Target, a DUF4254 domain-containing protein from Nocardia: MIAIGPTADLPSKYQLLHACRGSVPAGHPLLDGAHRLAVLHARRWSSDRDGVDVVDQARTLLIAELDRWVTGRFPPAHGAASIHTETLGAVIDRLAYYTAAAEAAPNAAELRCLWRKLGELAVAYSDLAAEVRRGVRRLPGCS

Starting nanobody, numbered sequentially along its chain: QVQLQESGGGLVQAGGSLRLSCAASGNTSIINIMGWYRQAPGKEREFVAAINRRGTTAYADSVKGRFTISRDNAKNTVYLQMNSLKPEDTAVYYCASLGGDYWGQGTQVTVSS

Structure prediction before any mutation:
């Protein structure tokens, strides 16, 4: 499936967090991707070693798919952008992980830690998205 | 769209109790994981308590054993029961969603000595 986004813009951190929590997004590639990543993270916890490898391969391909959409829609400005160590797809993957983990956390220490980390990461997403939208940062290539 | 409305704040003597409520309207899935923060004058906003989908609760060390967070899913409401209140608990208390995208307007709690 080719992700073609007619909406033109990057989703808000709220939209992404909502998609991670199991809402069915209306066709935005990054929201659909966030939901699919959250499902993969949940599957990962119930998997053996071979199943973990399959899930991680699927996540890697999905992250790359999201990053291709971002680069195609928001190409970085030449010479004005710095190279970023983390892509939007990678940040969305981490949002999906922390959301799923916080919702399922079995104890107070984990919940408190994940709650704080997720809040910090959501702000970091908003900052990175603003820079990508303006072409201020050059995203790293695939590896 | 989610709206969060706090209530239950007020003036209370040290050692007393208050119960805060946070009613959510709109997309009710957000109440599956909610928390409370507080901000005293001249201080940063600090975490107080959280509750998740499983009913797991977490508390700041400063309130552990005195405060209890709970949820009523039928009413889409999260509560903070505050017992053995101390003057240092004086603050504006906010309910918030996971990730901090939605905040209530805040409710003032003042604990007199």
């Amino acid at each position: 499936m080719i992700a073609i986004g007619p909406t033109a813009d990057l989703p808000s951190k709220y939209q992404l967090l909502h998609a991670c929590r199991g809402s069915v997004p209306a066709g935005h590639p990054l929201l659909d991707g966030a939901h699919r990543l959250a499902v993969l993270h949940a599957r990962r916890w119930s998997s053996d070693r071979d199943g973990v490898d399959v899930v991680d391969q699927a996540r890697t391909l999905l992250i790359a798919e999201l990053d291709r959409w971002v680069t195609g829609r928001f190409p970085p400005a030449h010479g004005a952008a710095s190279i970023h160590t983390e892509t939007l797809g990678a940040v969305i993957d981490r949002l999906a992980y922390y959301t799923a983990a916080a919702e399922a956390a079995p104890n107070a220490a984990e919940l408190r830690c994940l709650w704080r980390k997720l809040g910090e990461l959501a702000v970091a997403y908003s900052d990175l998205a603003a820079e990508v939208r303006r072409g201020v940062r050059r995203l790293p290539g695939c590896s | 769209q989610v709206q969060l409305q706090e209530s239950g704040g007020g003036l209370v003597q040290a050692g007393g109790s208050l119960r805060l409520s946070c009613a959510a309207s709109g997309n009710t899935s957000i109440i599956n994981i909610m928390g409370w923060y507080r901000q005293a004058p001249g201080k940063e906003r600090e975490f107080v308590a959280a509750i998740n989908r499983r009913g797991t609760t977490a508390y700041a060390d400063s309130v552990k054993g005195r405060f209890t967070i709970s949820r009523d899913n039928a009413k889409n409401t999260v509560y903070l029961q505050m017992n053995s209140l101390k003057p240092e608990d004086t603050a504006v208390y906010y309910c918030a969603s996971l990730g901090g995208d939605y905040w209530g307007q805040g409710t003032q709690v003042t604990v007199s000595s």

The site is mostly helical. On the target, Y14, L17, H18 and R21 form one patch, while A102 through A122 contribute a short loop and a helix bearing L111, R112 and W115. The nanobody meets it with all three binding loops (CDRs) and part of its framework.

All structures and binding outcomes here are computational estimates, and none has been measured. Each candidate is built on, and compared with, the best design so far, called the incumbent.

## A mutation in each CDR

Do I33W, R53K and L98F raise, lower or preserve binding? They lower predicted binding sharply, and the starting design stays. Binder I33 packs against target A102, E103 and W115, R53 forms a salt bridge with E103, and L98 lies against W115 and L118. The candidate has no reliable pose. Two aromatic rings may crowd W115, but the three effects cannot be separated.

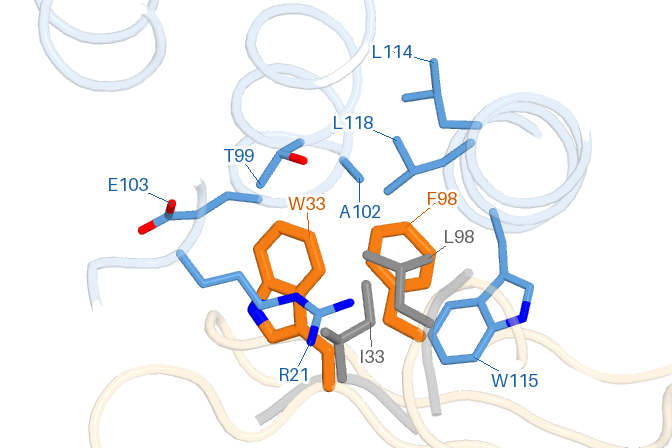
L98F and I33W near target A102, E103, W115 and L118, with old side chains gray, new ones orange and target residues blue. Only one of the repeated predictions is pictured each time, with dashes for its possible hydrogen bonds; the discussion ignores those that don't recur across predictions.

## Alanine at 98

Would L98A leave binding unaffected? No, predicted binding rises, and this becomes the incumbent. Alanine keeps leucine's contact with target W115, gives up L118 and gains a backbone hydrogen bond to R21. Elsewhere, binder D61 loses its salt bridge to target R112. A smaller side chain may let CDR3 settle more comfortably against the target.

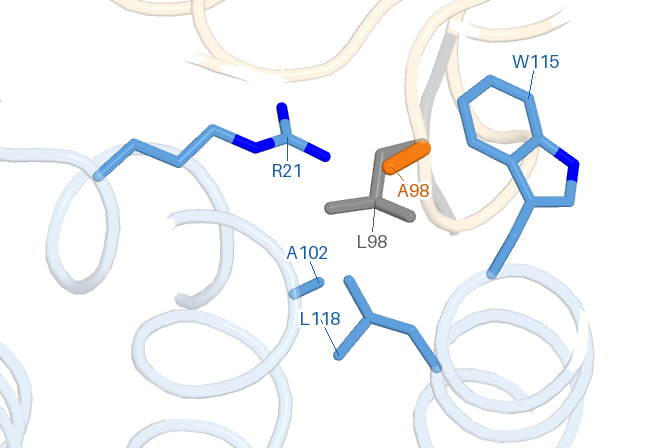
L98A beside target R21, A102, W115 and L118.

## Nonpolar residues in CDR2

Do R53I, T56V and T57A bring a gain in affinity? Yes, predicted affinity improves, and all three are carried forward. In the incumbent, binder R53 only grazes target E103, as does its replacement. V56 loses threonine's hydrogen bond and packing with target A105 but still rests on P106, N107 and L111, a largely nonpolar surface that plausibly suits valine. Position 57 is peripheral before and after. No single mutation can be credited.

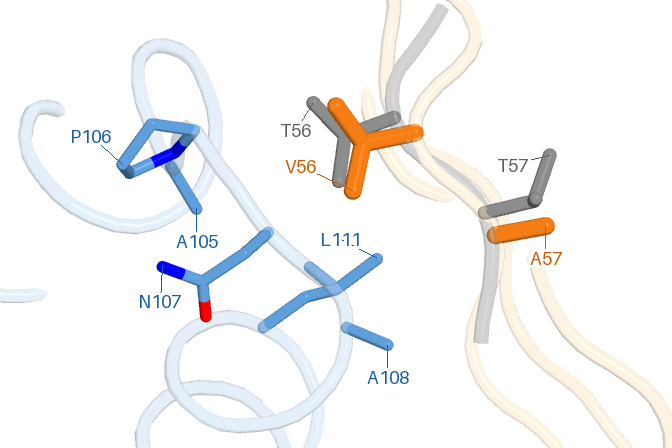
T56V and T57A beside target A105, P106, N107, A108 and L111.

## Positions 33 and 53

Do I33V and I53P give better affinity than the incumbent has? Yes, computed affinity is better, and both are kept. Binder V33 retains isoleucine's contacts with target A102, E103 and W115, while P53 packs against E103, which I53 hardly reaches. Binder I30 gains a backbone hydrogen bond to target R21 and contact with S23, and the D61 salt bridge returns. A trimmer side chain and a stiffer loop may together improve the seating.

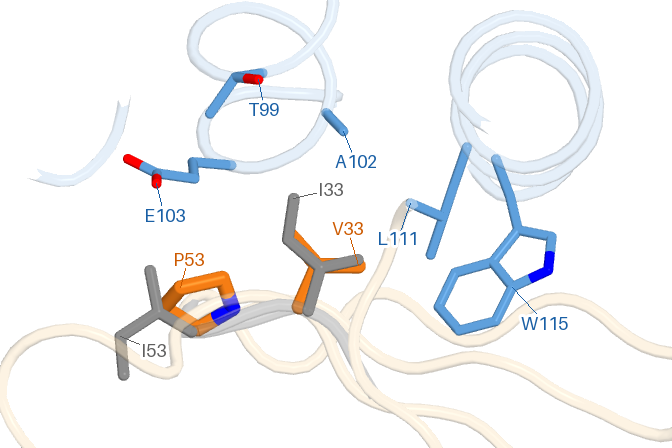
I33V and I53P near target A102, E103, L111 and W115.

## Positions 35, 51 and 54

Is a variant with G35N, I51W and R54N worth synthesizing for tighter binding? No, it is predicted to bind far worse. Binder G35 and I51 only brush target W115 and L111, respectively, while R54 packs on A104 and hydrogen-bonds to its backbone. No convincing complex emerges. Added bulk at 35 or 51, or the loss of arginine's reach, could be responsible.

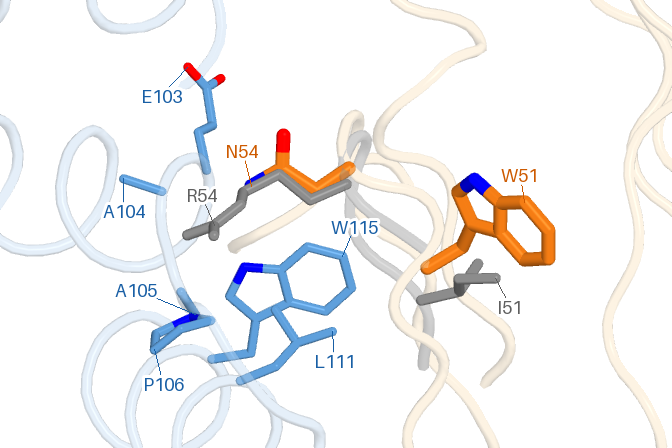
R54N and I51W near target A104, P106, L111 and W115.

## Positions 51, 56 and 97

Is binding lost with I51L, V56M and S97A? Yes, predicted binding declines steeply. Binder positions 51 and 97 remain marginal, and M56 adds target A108 to valine's contacts. Elsewhere the binder gains packing on target Y14 and a salt bridge to K13, but loses the links from I30 to S23, D61 to R112 and A98 to W115. The binder seems to shift, though the contacts do not reveal which mutation moves it.

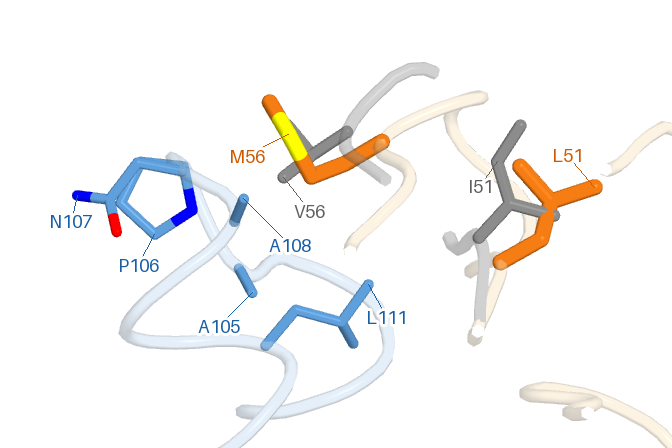
V56M and I51L near target P106, N107, A108 and L111.

## Aspartate at 58

Does A58D strengthen, weaken or preserve binding? It weakens predicted binding, so alanine stays. Binder A58 fits against target A108, L111 and R112. Aspartate forms a salt bridge with R112 but loses L111, and binder D61 loses its own bridge to R112. The new charge appears merely to replace an existing pairing, at the cost of nonpolar packing.

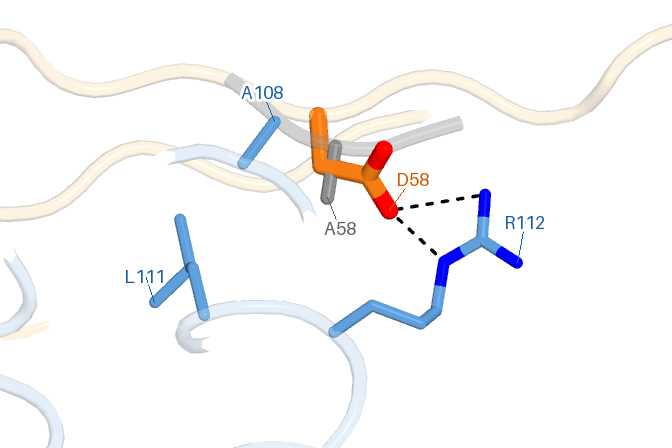
A58D beside target A108, L111 and R112.

## Positions 34, 52 and 101

Is it true that M34L, N52I and D101L leave binding unaffected? No, predicted binding drops heavily, with no dependable pose. Binder M34 is marginal, but N52 hydrogen-bonds to the backbone of target A102 and A105, and D101 makes a hydrogen bond to H18 and a salt bridge to R21. Hydrocarbon side chains cannot form these bonds, which is a likely explanation, although neither loss is tested alone.

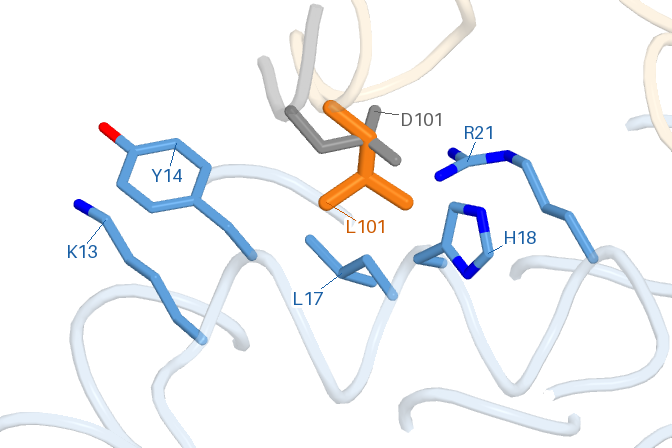
D101L beside target Y14, L17, H18 and R21.

## Positions 30, 34 and 99

Are I30D, M34A and G99D a gain-of-affinity combination? No, they greatly reduce modelled affinity, and no pose is trustworthy. In the incumbent, binder I30 packs on target R21 and S23, M34 skims W115, and G99 lies lightly against Y14, L17, L118, G119 and A122. Aspartate at 99 may force bulk and charge into a mostly nonpolar space, while shortening M34 could loosen the nanobody's core.

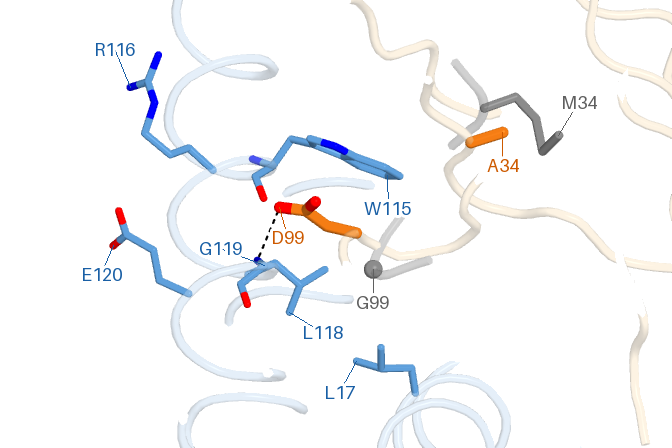
G99D and M34A near target L17, W115, L118 and G119.

## Valine at 30

Does I30V bind better than the incumbent? No, predicted affinity is about equal, and isoleucine stays. Valine keeps the backbone hydrogen bond to target R21 and trades packing on R21 and S23 for H18. That bond needs no particular side chain, which may explain the tolerance.

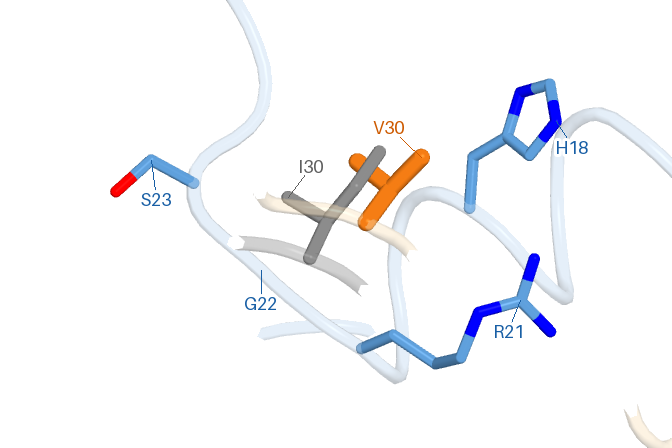
I30V beside target H18, R21, G22 and S23.

## Positions 32, 35 and 51

Is the N32Q, G35W and I51F variant worth making for tighter binding? No, it is expected to bind much worse, and it finds no credible pose. Binder N32 packs against and hydrogen-bonds to target E103, and the longer glutamine might misplace that bond. The rings replacing G35 and I51 may also lack room, since slight contact with target W115 and L111 need not mean empty space.

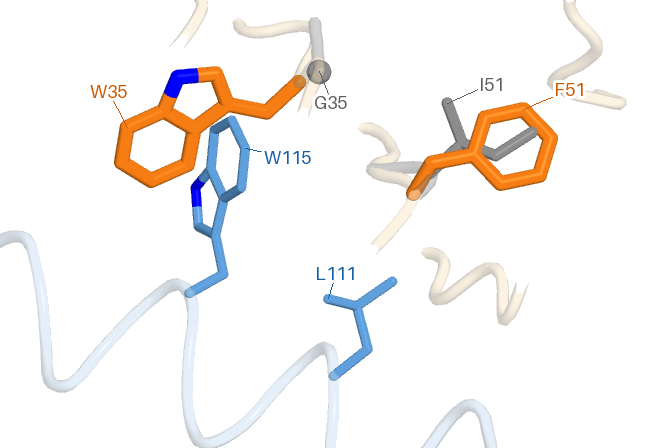
G35W and I51F laid onto the incumbent's pose, with target L111 and W115.

## Positions 98 and 101

Does binding suffer with A98F and D101E? Yes, predicted binding declines. Binder F98 reaches beyond target W115 to A102, L114 and L118. E101 keeps aspartate's bonds to H18 and R21 but loses L17, and binder V56 comes off target L111. The larger residues may hold the binder slightly out of place. That fits the earlier preference for alanine over leucine at 98, though D101E could contribute.

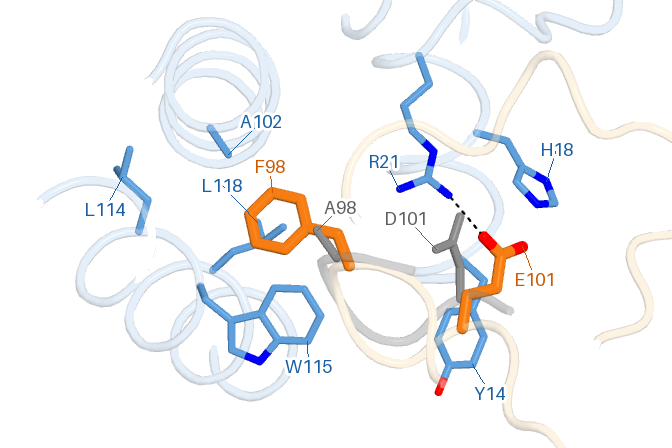
A98F and D101E among target H18, R21, A102, L114, W115 and L118.

## Positions 50, 54 and 56

Do A50Q, R54Y and V56A raise, lower or preserve binding? They lower it greatly in the prediction, leaving the pose uncertain. Binder A50 sits against target W115, R54 holds the A104 backbone, and V56 covers P106, N107 and L111. Glutamine may crowd the tryptophan while the other mutations loosen the hold on the target loop, but their shares are unknown.

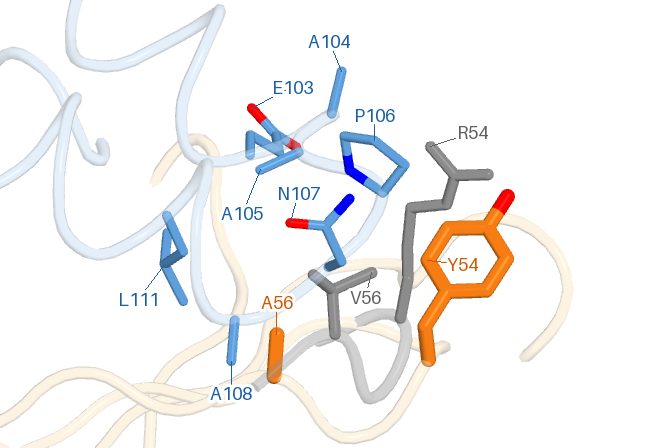
V56A and R54Y near target A104, P106, N107 and L111.

## Arginine at 35

Would G35R leave binding unchanged? No, computed binding falls drastically, and no pose can be relied on. Binder G35 lies just within reach of target W115, and arginine probably has no room there. This lone mutation suggests that crowding at 35 could also contribute in the asparagine and tryptophan candidates.

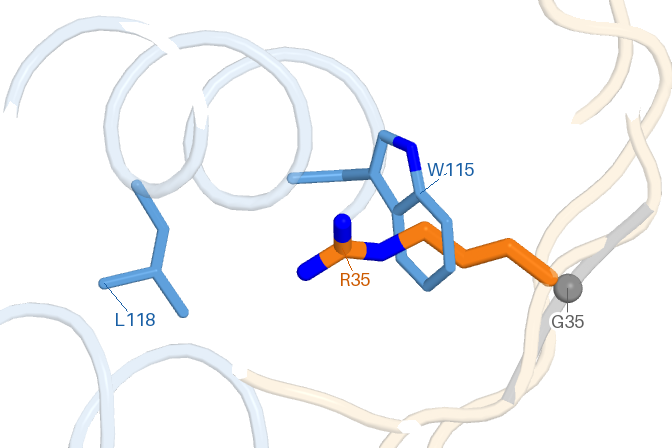
G35R laid onto the incumbent's pose, with target W115 and L118.

## Histidine at 99

Is G99H a gain-of-affinity mutation? No, it sharply reduces predicted affinity. Unlike the lightly touching glycine, histidine packs on target W115, L118 and G119 and hydrogen-bonds to the W115 backbone, while binder I30 loses target S23. These contacts do not explain so large a drop. Glycine may permit a close approach or loop shape that histidine, and perhaps aspartate, cannot.

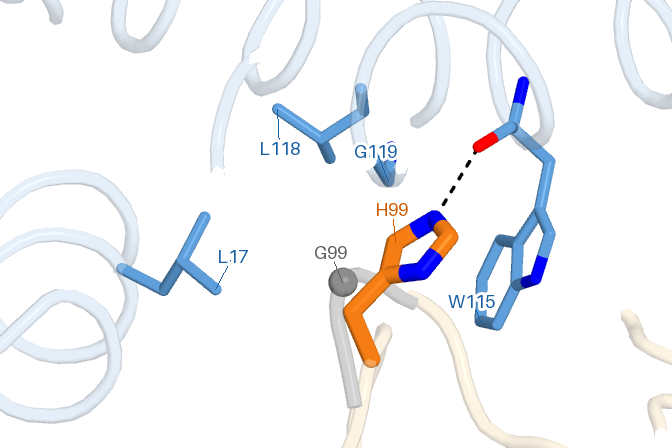
G99H beside target L17, W115, L118 and G119.

## The ends of CDR3

Do A96P and Y102F improve on the incumbent's affinity? No, predicted affinity is far poorer. Binder A96 grazes target W115, and binder Y102 packs against and hydrogen-bonds to target H18. Neither replacement keeps a steady contact, and binder I30 and R54 also lose interactions. Proline may distort the base of CDR3, and phenylalanine lacks tyrosine's hydroxyl, so either could matter.

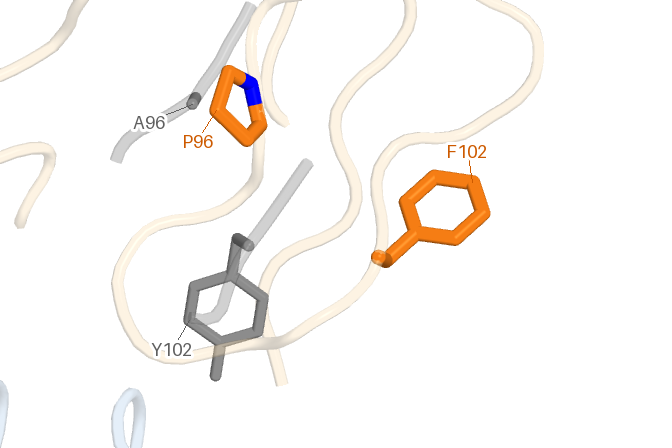
Y102F and A96P, with the incumbent laid onto the candidate's pose and no target residue drawn.

## What the target favors

The best design carries I33V, R53P, T56V, T57A and L98A: QVQLQESGGGLVQAGGSLRLSCAASGNTSIINVMGWYRQAPGKEREFVAAINPRGVAAYADSVKGRFTISRDNAKNTVYLQMNSLKPEDTAVYYCASAGGDYWGQGTQVTVSS

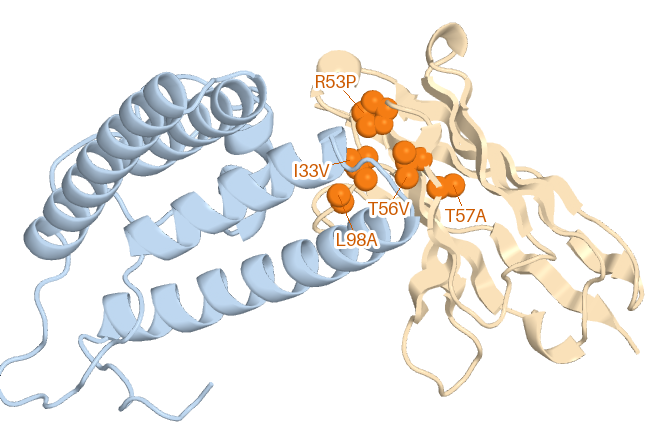
The final complex, with the target pale blue, the binder pale orange and side chains that differ from the start shown as orange spheres.

This design is predicted to bind far better than the start, with a confidently modelled interface centered on target W115. The predictions favor surrounding that tryptophan with compact nonpolar residues, binder V33, A50 and A98, alongside the aromatic framework residues Y37 and F47, of which Y37 also supplies a hydrogen bond. Glycine is favored at binder positions 35 and 99.

Along target A102 to R112, the favored design combines nonpolar packing from binder P53, V56 and A58 with hydrogen bonds from N32 to target E103 and from N52 and R54 to the target backbone. Binder Y59 and D61 hold target R112. At the other patch, binder D101 and Y102 provide polar partners for target H18, with D101 also pairing with R21, and position 30 accepts isoleucine or valine. These polar residues look worth keeping, though none is mutated alone.

The predictions argue against bulk at 35, 98 and 99, and against aspartate at 58, where it seems to compete with D61. Extra contacts repeatedly accompany weaker predicted binding, so this target appears to favor a close fit with small side chains that leaves the surrounding interactions in place.